The target is thiamine diphosphokinase from a Deltaproteobacteria bacterium, or possibly one domain of it. The site takes in the target's N-terminal segment and a neighboring surface of strands, loops and a helix end, with hydrophobic and charged side chains mixed together.

Target sequence: MFIPRMFLIVSGGYPPDADFLAHKARDARMIIAADRGARYCLEAGVTPHLLVGDMDSLSPHELHEISGTGIEVIRFSPEKDATDTHIALDEAIKRGANAIEIIAATGSRFDHALANVHLLYRAYLAGIPARIVDQCQEIVLLAGTESFEDREGATVSLLPLTAQVEEITLKGFSYELSGARMEIGNPYGVSNVITARKATVTIGKGILVAVLVTGEDS

The starting design is a 66-residue minibinder: MSELEKVFDFYFSFPGSFFLLNRNEEGEFSPTLKELVEVYGKEEVKRVLKKYFPDNPQLKDILKKI

The predicted pose of the binder on its target:
């Protein structure tokens, strides 16, 4: 019998609401905390299965709490080129994830947020769907044909991840496209709006980053 | 609802799951789709693909190559 293996990565960006984290954790086959993500899990009453990074960001009380739980810890050399979230993603792939959600991946340092968007491409190369999610947005990569359902009124920004994106057709958006092209340096796809119950994106070549606003104005 | 349909409902609740039907440079399907075919067989997978991707312009080619 096939069982979906959705892995949740809790990164170290802006702290998520405890209820949001707890809700996401409920459906996860495995929970991997990267760096500060371990603290966010503990604050939400969630026990991660795996911790990645050094443990210097945790208090002695938090370290004691972890040591009593049987949580697996992966430490890495501080001289490593990969971020904690990158290592967490590679562990998720290695351990057989077939879907990945990354939370707490934005809203702090921009360089980390940008790198986390690039990690979606790393998951794409592995053939594993992944998304970055928080309370007010979702970030995914789009290639080929994809749809958004039951999202009328949502703002969606579409930006090239590859240098060129070709043969773009948007249906069910305020600003529709037919056979269009986008390229890095020309961010004309910002702040489109879904207008149909099923909105469709078709891409002949290349990859878009989609940022879907899912929550409140902030 | 079949077991495979529940699996597809999971993936459609996860926007950006386009990779399920992607093929690499050698024309190979994703590891997940290969696993589904192995577990449920070609005919059940084809049935569910038709239900979930009726408007995919490559659907006929995909069904032929499964």
């Amino acid at each position: 019998m096939f069982i979906p293996r959705m892995f949740l990565i809790v990164s170290g960006g802006y702290p998520p609401d405890a209820d949001f984290l707890a809700h996401k954790a409920r459906d996860a086959r495995m929970i991997i905390a990267a760096d500060r993500g371990a603290r966010y899990c503990l604050e939400a009453g969630v026990t991660p299965h795996l911790l990645v990074g050094d443990m210097d960001s945790l208090s002695p009380h938090e370290l004691h709490e972890i040591s009593g739980t049987g949580i697996e810890v992966i430490r890495f050399s501080p001289e490593k080129d990969a971020t904690d979230t990158h290592i967490a993603l590679d562990e998720a792939i290695k351990r057989g994830a077939n879907a990945i959600e990354i939370i707490a991946a934005t809203g702090s340092r921009f360089d980390h947020a940008l790198a986390n968007v690039h990690l979606l491409y790393r998951a794409y190369l592995a053939g594993i769907p992944a998304r970055i999610v928080d309370q007010c947005q979702e970030i995914v990569l789009l290639a080929g044909t994809e749809s958004f359902e039951d999202r009328e009124g949502a703002t969606v920004s579409l930006l090239p991840l590859t240098a060129q994106v070709e043969e773009i057709t948007l249906k069910g958006f305020s600003y529709e496209l037919s056979g269009a092209r986008m390229e890095i340096g020309n961010p004309y796809g910002v702040s489109n709006v879904i207008t149909a119950r099923k909105a469709t994106v078709t891409i002949g070549k290349g990859i878009l980053v989609a940022v879907l606003v899912t929550g409140e104005d902030s | 609802m079949s077991e495979l349909e529940k699996v597809f409902d999971f993936y459609f609740s996860f926007p950006g799951s386009f990779f399920l039907l992607n093929r690499n440079e050698e024309g190979e399907f994703s590891p997940t789709l290969k696993e589904l075919v192995e577990v449920y067989g070609k005919e059940e997978v084809k049935r569910v693909l038709k239900k979930y991707f009726p408007d995919n312009p490559q659907l006929k080619d995909i069904l032929k190559k499964i």

All structures here are modeled, and the effects on binding are estimates that no experiment has tested. Every substitution is in the binder, and each mutant is compared with the template, the best design up to that point.

Binder Phe18 packs on target Tyr124 and Leu141 to Ala143, Phe19 covers target Gly127 to Pro129, and Asn56 grazes target Thr145. Is the predicted interaction reinforced by phenylalanine 18 to tryptophan, phenylalanine 19 to asparagine and asparagine 56 to threonine? No, it is likely left as is, and the template stays. Trp18 moves onto target Pro129, Asn19 hydrogen-bonds to the backbone of target Tyr124, and Thr56 remains peripheral. The contacts seem to be traded evenly.

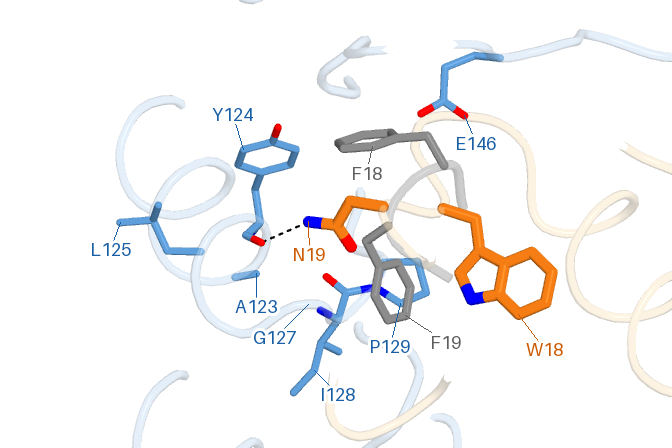
Phenylalanine 18 to tryptophan and phenylalanine 19 to asparagine near target Tyr124 and Pro129, with old side chains gray, new ones orange and target residues blue. Only one of the repeated predictions is pictured each time, with dashes for its possible hydrogen bonds; the text goes by what most predictions agree on, which may be fewer bonds.

Binder Phe10, in the first helix, lies on target Pro4, Met6 and Ala99, while Pro15, in the following loop, rests on target Arg131. Do phenylalanine 10 to leucine and proline 15 to asparagine improve predicted binding? Yes, and this mutant becomes the template. The pose shifts, and Asn15 packs on target Val140, Leu142 and Phe148 and hydrogen-bonds to the Ser147 backbone. Leu10 gives up target Met6, so the gain plausibly comes from the amide, which can donate a bond where proline cannot, though neither substitution is tested alone.

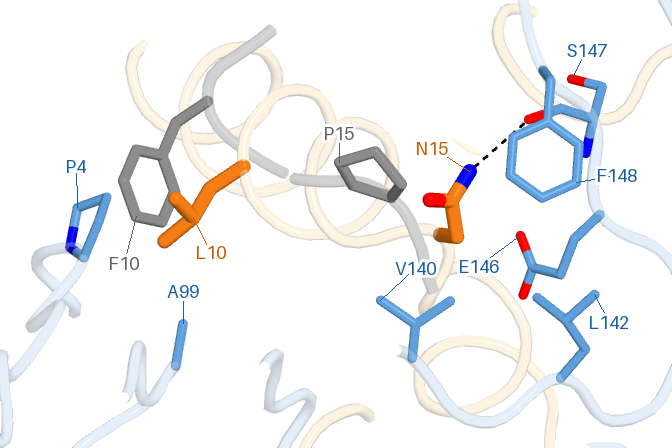
Proline 15 to asparagine and phenylalanine 10 to leucine, with target Pro4, Val140, Ser147 and Phe148.

In the first helix, binder Val7 touches target Pro4 and Tyr11 touches target Pro129. For predicted binding, is valine 7 to phenylalanine with tyrosine 11 to phenylalanine an upgrade or a downgrade? A downgrade, so the template stays. Phe7 spreads over target Phe2, Pro4 and Asn98, and Phe11 packs on target Asn98 and Pro129. The contacts increase and so do not explain the loss.

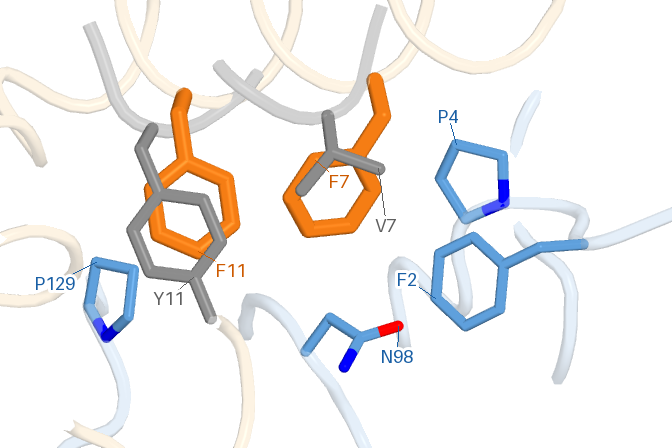
Valine 7 to phenylalanine and tyrosine 11 to phenylalanine beside target Phe2, Pro4, Asn98 and Pro129.

Binder Phe14 sits among target Met6, Ala99 to Glu101 and Pro129 to Arg131. Asn15 holds the target's Ser147 backbone, and Glu35 barely reaches target Arg5. Is the interaction likely to be reinforced by phenylalanine 14 to leucine, asparagine 15 to tyrosine and glutamate 35 to methionine? No, it is likely undermined severely, and the mutant is dropped. No reliable bound arrangement emerges, so there are no new contacts to interpret.

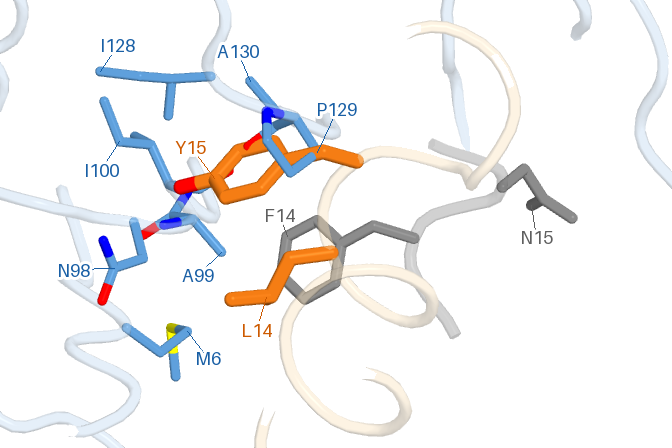
Asparagine 15 to tyrosine and phenylalanine 14 to leucine, overlaid on the template's pose near target Met6, Ala99 and Pro129.

Does phenylalanine 14 to leucine alone, at that same extensive contact, improve predicted binding? No, it makes it worse, and Phe14 stays. Leu14 keeps only target Met6, and binder Ser13 loses a backbone hydrogen bond to target Arg131. Leucine is hydrophobic too, but apparently lacks the reach and flat face needed to span this hollow.

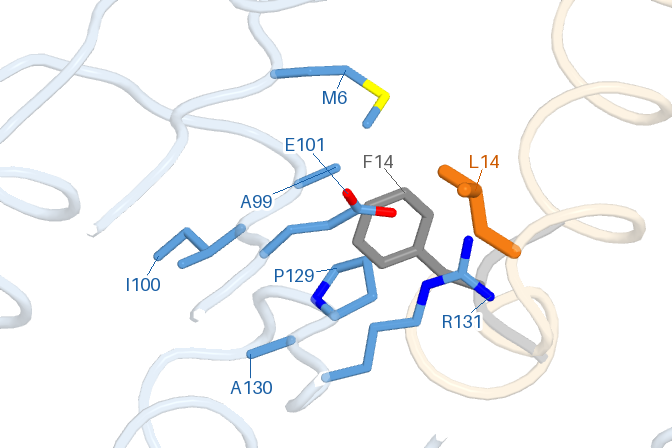
Phenylalanine 14 to leucine among target Met6, Ala99, Glu101, Pro129 and Arg131.

Binder Glu35, in the third helix, makes only glancing contact with target Arg5. For predicted binding, is glutamate 35 to arginine an upgrade or a downgrade? A downgrade, and it is set aside. Arg35 merely brushes target Gly96, and a few new contacts elsewhere do not compensate. An acid probably suits the neighborhood of the target's positive Arg5 better than another positive charge does.

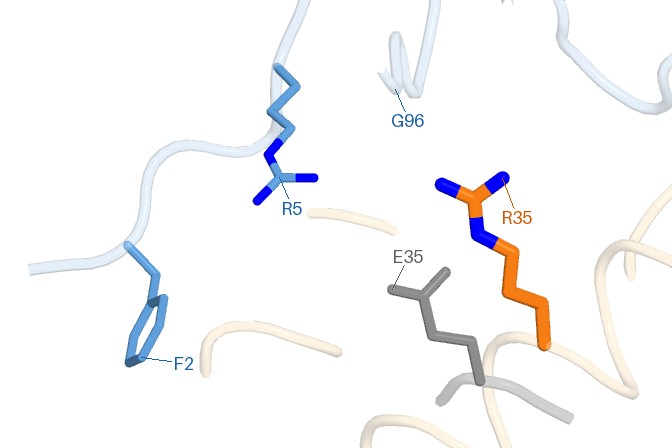
Glutamate 35 to arginine near target Phe2, Arg5 and Gly96.

Binder Phe12, in the first helix, has no lasting contact with the target. Is the interaction likely to be reinforced by phenylalanine 12 to lysine? Yes, likely reinforced, and this is the new template. Lys12 forms a salt bridge with target Glu149, and binder Asp55 gains one with target Lys198. The benefit probably comes from replacing an idle ring with a flexible, positive side chain that reaches an acid.

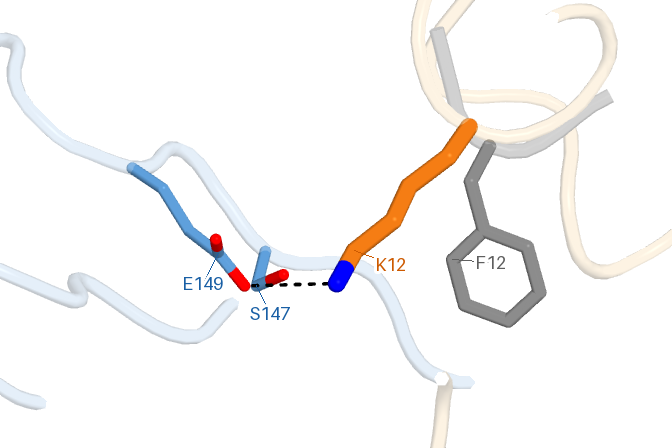
Phenylalanine 12 to lysine beside target Ser147 and Glu149.

Binder Leu10 now packs on target Pro4, Met6 and Ala99, and Phe19 on target Tyr124 and Gly127 to Pro129. Do leucine 10 to phenylalanine and phenylalanine 19 to alanine improve predicted binding? Yes, and both enter the template. Phe10 has the same partners as leucine, while Ala19 keeps only target Pro129. Binder Phe18 moves onto target Ile128 and Pro129, and Tyr11 hydrogen-bonds to target Asn98. Removing one ring may let its neighbors settle, but the two substitutions cannot be credited separately.

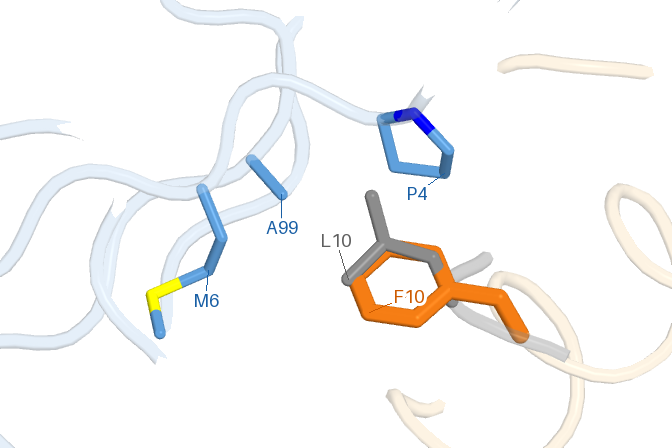
Leucine 10 to phenylalanine against target Pro4, Met6 and Ala99.

Binder Lys12 pairs with target Glu149, though close to the like-charged Lys198, and Phe18 covers target Tyr124 and Gly127 to Pro129. For predicted binding, is lysine 12 to phenylalanine with phenylalanine 18 to aspartate an upgrade or a downgrade? A large downgrade, and the template stands. Phe12 only skims target Ser147. Asp18 hydrogen-bonds to the target backbone from Ala143 to Thr145, but lies near Glu146. The lost salt bridge and the meeting of two acids probably both cost something.

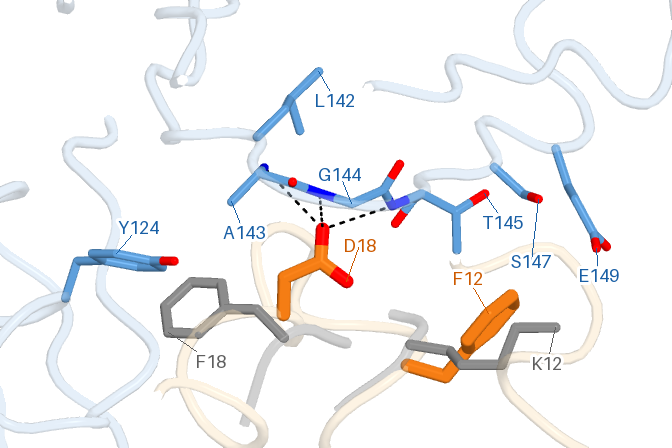
Phenylalanine 18 to aspartate and lysine 12 to phenylalanine, with target Ala143 to Thr145 and Glu149.

Binder Tyr11 hydrogen-bonds to both backbone and side chain of target Asn98. Asn15 bonds to the target's Ser147 backbone and packs on Val140, Glu146 and Phe148. Is the interaction likely to be reinforced by tyrosine 11 to phenylalanine and asparagine 15 to serine? No, it is likely undermined badly, and neither is kept. Phe11 packs on target Phe2, Asn98 and Pro129 but has no hydroxyl for bonding. The shorter Ser15 bonds to target Glu138 in place of Ser147. Either loss of a polar anchor could be responsible.

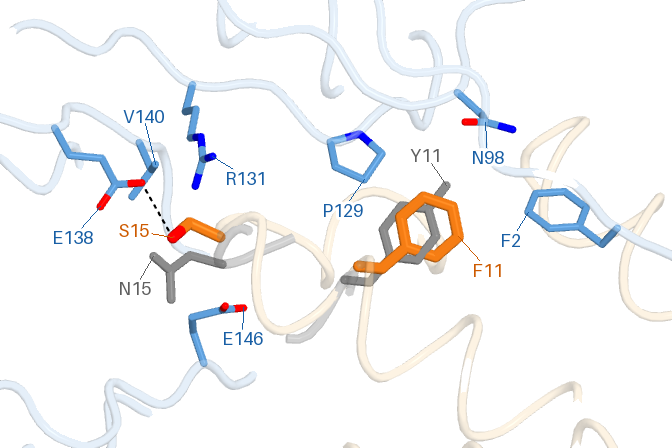
Asparagine 15 to serine and tyrosine 11 to phenylalanine near target Asn98, Glu138 and Val140.

Binder Tyr11 holds target Asn98, Ala19 touches target Pro129, and Asn56 hydrogen-bonds to target Thr145. Do tyrosine 11 to leucine, alanine 19 to valine and asparagine 56 to glutamine improve predicted binding? No, they make it much worse, and the template stays. Val19 widens its contact to target Tyr124 and Gly127 to Pro129, and Gln56 bonds to the target's Thr145 backbone. Leu11, however, hardly reaches target Asn98, making the loss of tyrosine the likeliest cause, though not an isolated one.

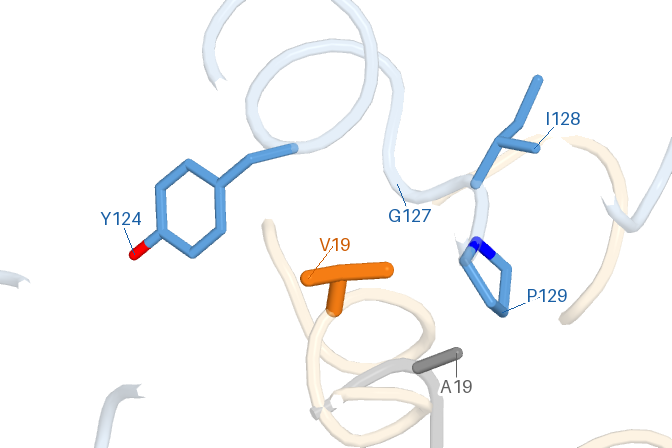
Alanine 19 to valine beside target Tyr124, Gly127, Ile128 and Pro129.

Binder Leu21, in the second helix, grazes target Thr145, and Val39, in the third, packs on target Met1. For predicted binding, is leucine 21 to isoleucine with valine 39 to alanine an upgrade or a downgrade? A large downgrade, so both are dropped. Neither new residue keeps steady contact, and binder Tyr11 loses a hydrogen bond to target Asn98. Such small direct losses hardly explain the drop, so the binder's own packing may be disturbed.

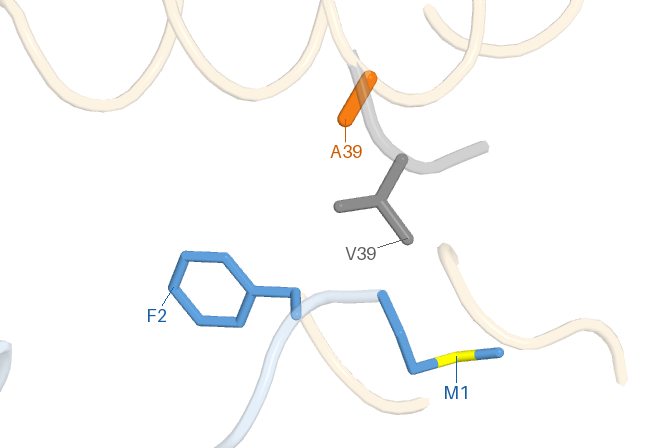
Valine 39 to alanine near target Met1 and Phe2.

Binder Val7 packs on target Phe2, Phe10 lies on target Pro4, Met6 and Ala99, and Asn22 brushes target Tyr124. Is the interaction likely to be reinforced by valine 7 to lysine, phenylalanine 10 to tyrosine and asparagine 22 to tyrosine? No, it is likely undermined severely, and the template remains. The mutant finds no dependable placement on the target. A charge and a hydroxyl may suit the hydrophobic N-terminal patch poorly, but there are no contacts to confirm this.

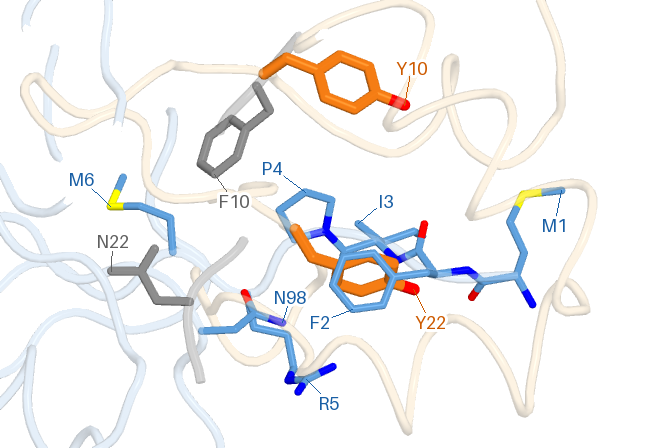
Phenylalanine 10 to tyrosine and asparagine 22 to tyrosine, overlaid on the template's pose with target Phe2, Pro4 and Met6.

Binder Ser13 just reaches target Arg131, while Phe14 fills the hollow lined by target Met6, Ala99 and Pro129. Do serine 13 to arginine and phenylalanine 14 to serine improve predicted binding? No, they make it far worse and are discarded. Arg13 finds no steady partner, and Ser14 offers only a backbone hydrogen bond to target Arg131. As with leucine, a smaller residue at 14 probably leaves the hollow unfilled.

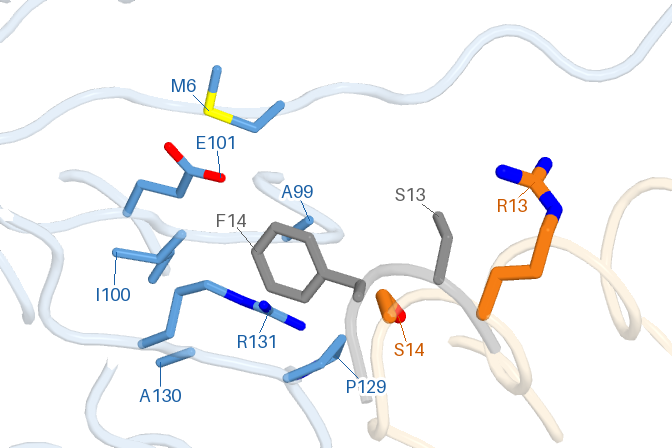
Phenylalanine 14 to serine and serine 13 to arginine, with target Met6, Ala99, Pro129 and Arg131.

Binder Phe10 spans target Pro4, Met6 and Ala99, and Lys12 pairs with target Glu149. For predicted binding, is phenylalanine 10 to methionine with lysine 12 to asparagine an upgrade or a downgrade? A large downgrade, leaving the template unchanged. Met10 retains only target Pro4, and the short, neutral Asn12 loses touch with the target. Thinner packing and the missing salt bridge may both contribute.

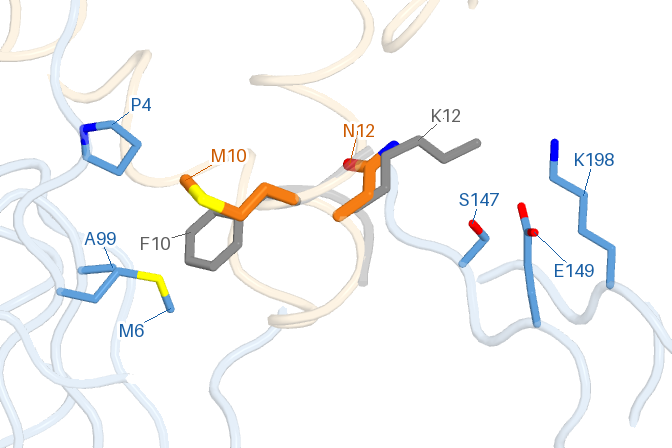
Phenylalanine 10 to methionine and lysine 12 to asparagine near target Pro4, Met6, Ala99 and Glu149.

Binder Asn22, in the loop after the second helix, lightly touches target Tyr124, Ala143 and Gly144. Is the interaction likely to be reinforced by asparagine 22 to lysine? No, it is likely left as is, and the template stays. Lys22 packs on target Tyr124, but binder Phe10, Phe14 and Asn15 each lose some packing, which may cancel the gain.

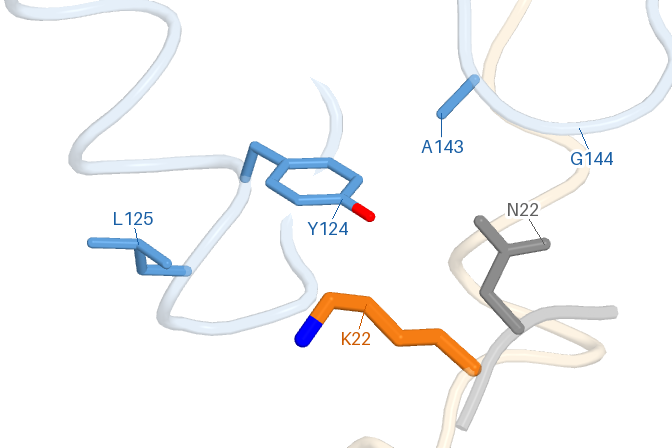
Asparagine 22 to lysine beside target Tyr124, Leu125, Ala143 and Gly144.

Binder Asn15 bonds to the target's Ser147 backbone, Asn22 skims target Tyr124, and Glu35 now packs on target Phe2 and forms a salt bridge with Arg5. Do asparagine 15 to leucine, asparagine 22 to alanine and glutamate 35 to glycine improve predicted binding? No, they make it much worse, and none is kept. Ala22 packs on target Tyr124. Leu15 touches target Glu146 and Phe148, but its side chain cannot hydrogen-bond, and Gly35 contacts nothing steadily. Both polar losses are plausible causes, and glycine may also loosen the helix.

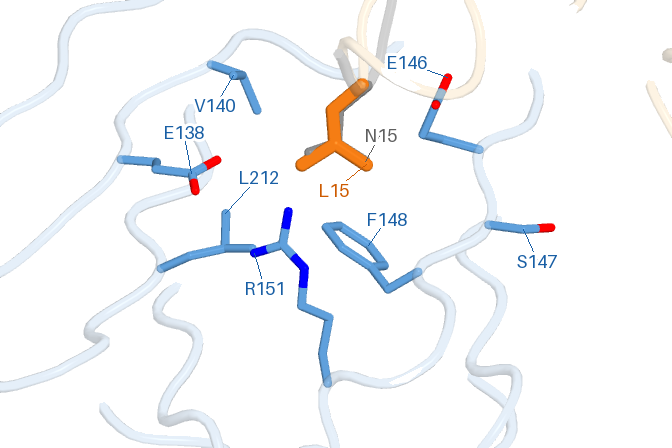
Asparagine 15 to leucine among target Val140, Glu146, Ser147 and Phe148.

Binder Phe18 covers target Tyr124 and Gly127 to Pro129, Asn22 grazes target Tyr124, and Thr32, in the third helix, barely meets target Phe2 and Asn98. For predicted binding, is the mutant with phenylalanine 18 to alanine, asparagine 22 to histidine and threonine 32 to isoleucine an upgrade or a downgrade? An upgrade, and it becomes the template. Ala18 fits against target Tyr124, Leu142 and Ala143. His22 hydrogen-bonds to target Tyr124 and packs on it and Leu125. Ile32 packs on target Phe2, Asn98, Ile128 and Pro129, perhaps taking over hydrophobic surface that Phe18 vacates. The credit belongs to the three as a group.

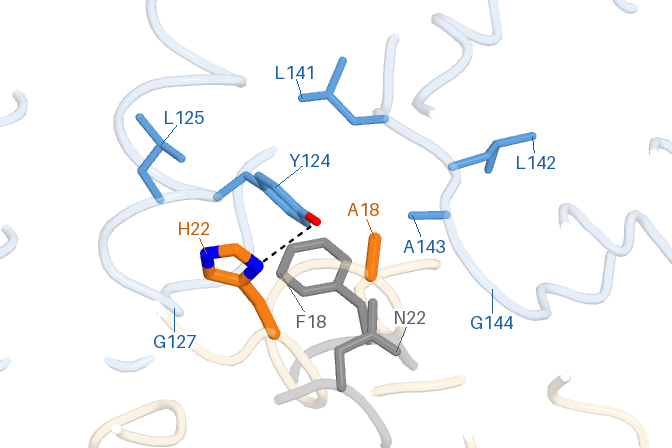
Phenylalanine 18 to alanine and asparagine 22 to histidine near target Tyr124, Leu125, Leu142 and Ala143.

This mutant is the best design overall, with a confidently modeled interface and predicted binding far better than the starting design's. It carries Lys12, Asn15, Ala18, Ala19, His22 and Ile32, with position 10 back at phenylalanine.

Its sequence: MSELEKVFDFYKSFNGSAALLHRNEEGEFSPILKELVEVYGKEEVKRVLKKYFPDNPQLKDILKKI

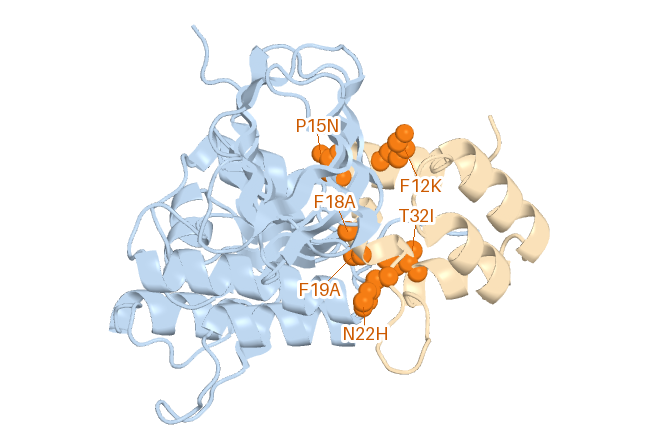
The whole final complex, with the target pale blue, the binder pale orange and side chains that differ from the start as orange spheres.

The predictions favor a binder with a hydrophobic center and well-placed polar anchors. Single substitutions give the clearest support to an aromatic ring at binder position 14, between target Met6, Ala99 and Pro129, a positive side chain at 12 facing target Glu149, and an acid at 35 near target Arg5.

Combined substitutions suggest, less firmly, tyrosine at binder position 11 for target Asn98 and asparagine at 15 for the target's Ser147 backbone. They also favor phenylalanine or leucine at 10 and valine at 7 and 39 along the target's N-terminal segment. Alanines at 18 and 19 do well alongside histidine at 22 on target Tyr124 and isoleucine at 32 between target Phe2 and Ile128.

The predictions argue against shrinking binder Phe14, removing the hydrogen-bonding groups at 11 and 15, and placing like charges near target Arg5 or Glu146. Extra bulk is no dependable gain, since bigger side chains can add contacts while predicted binding falls.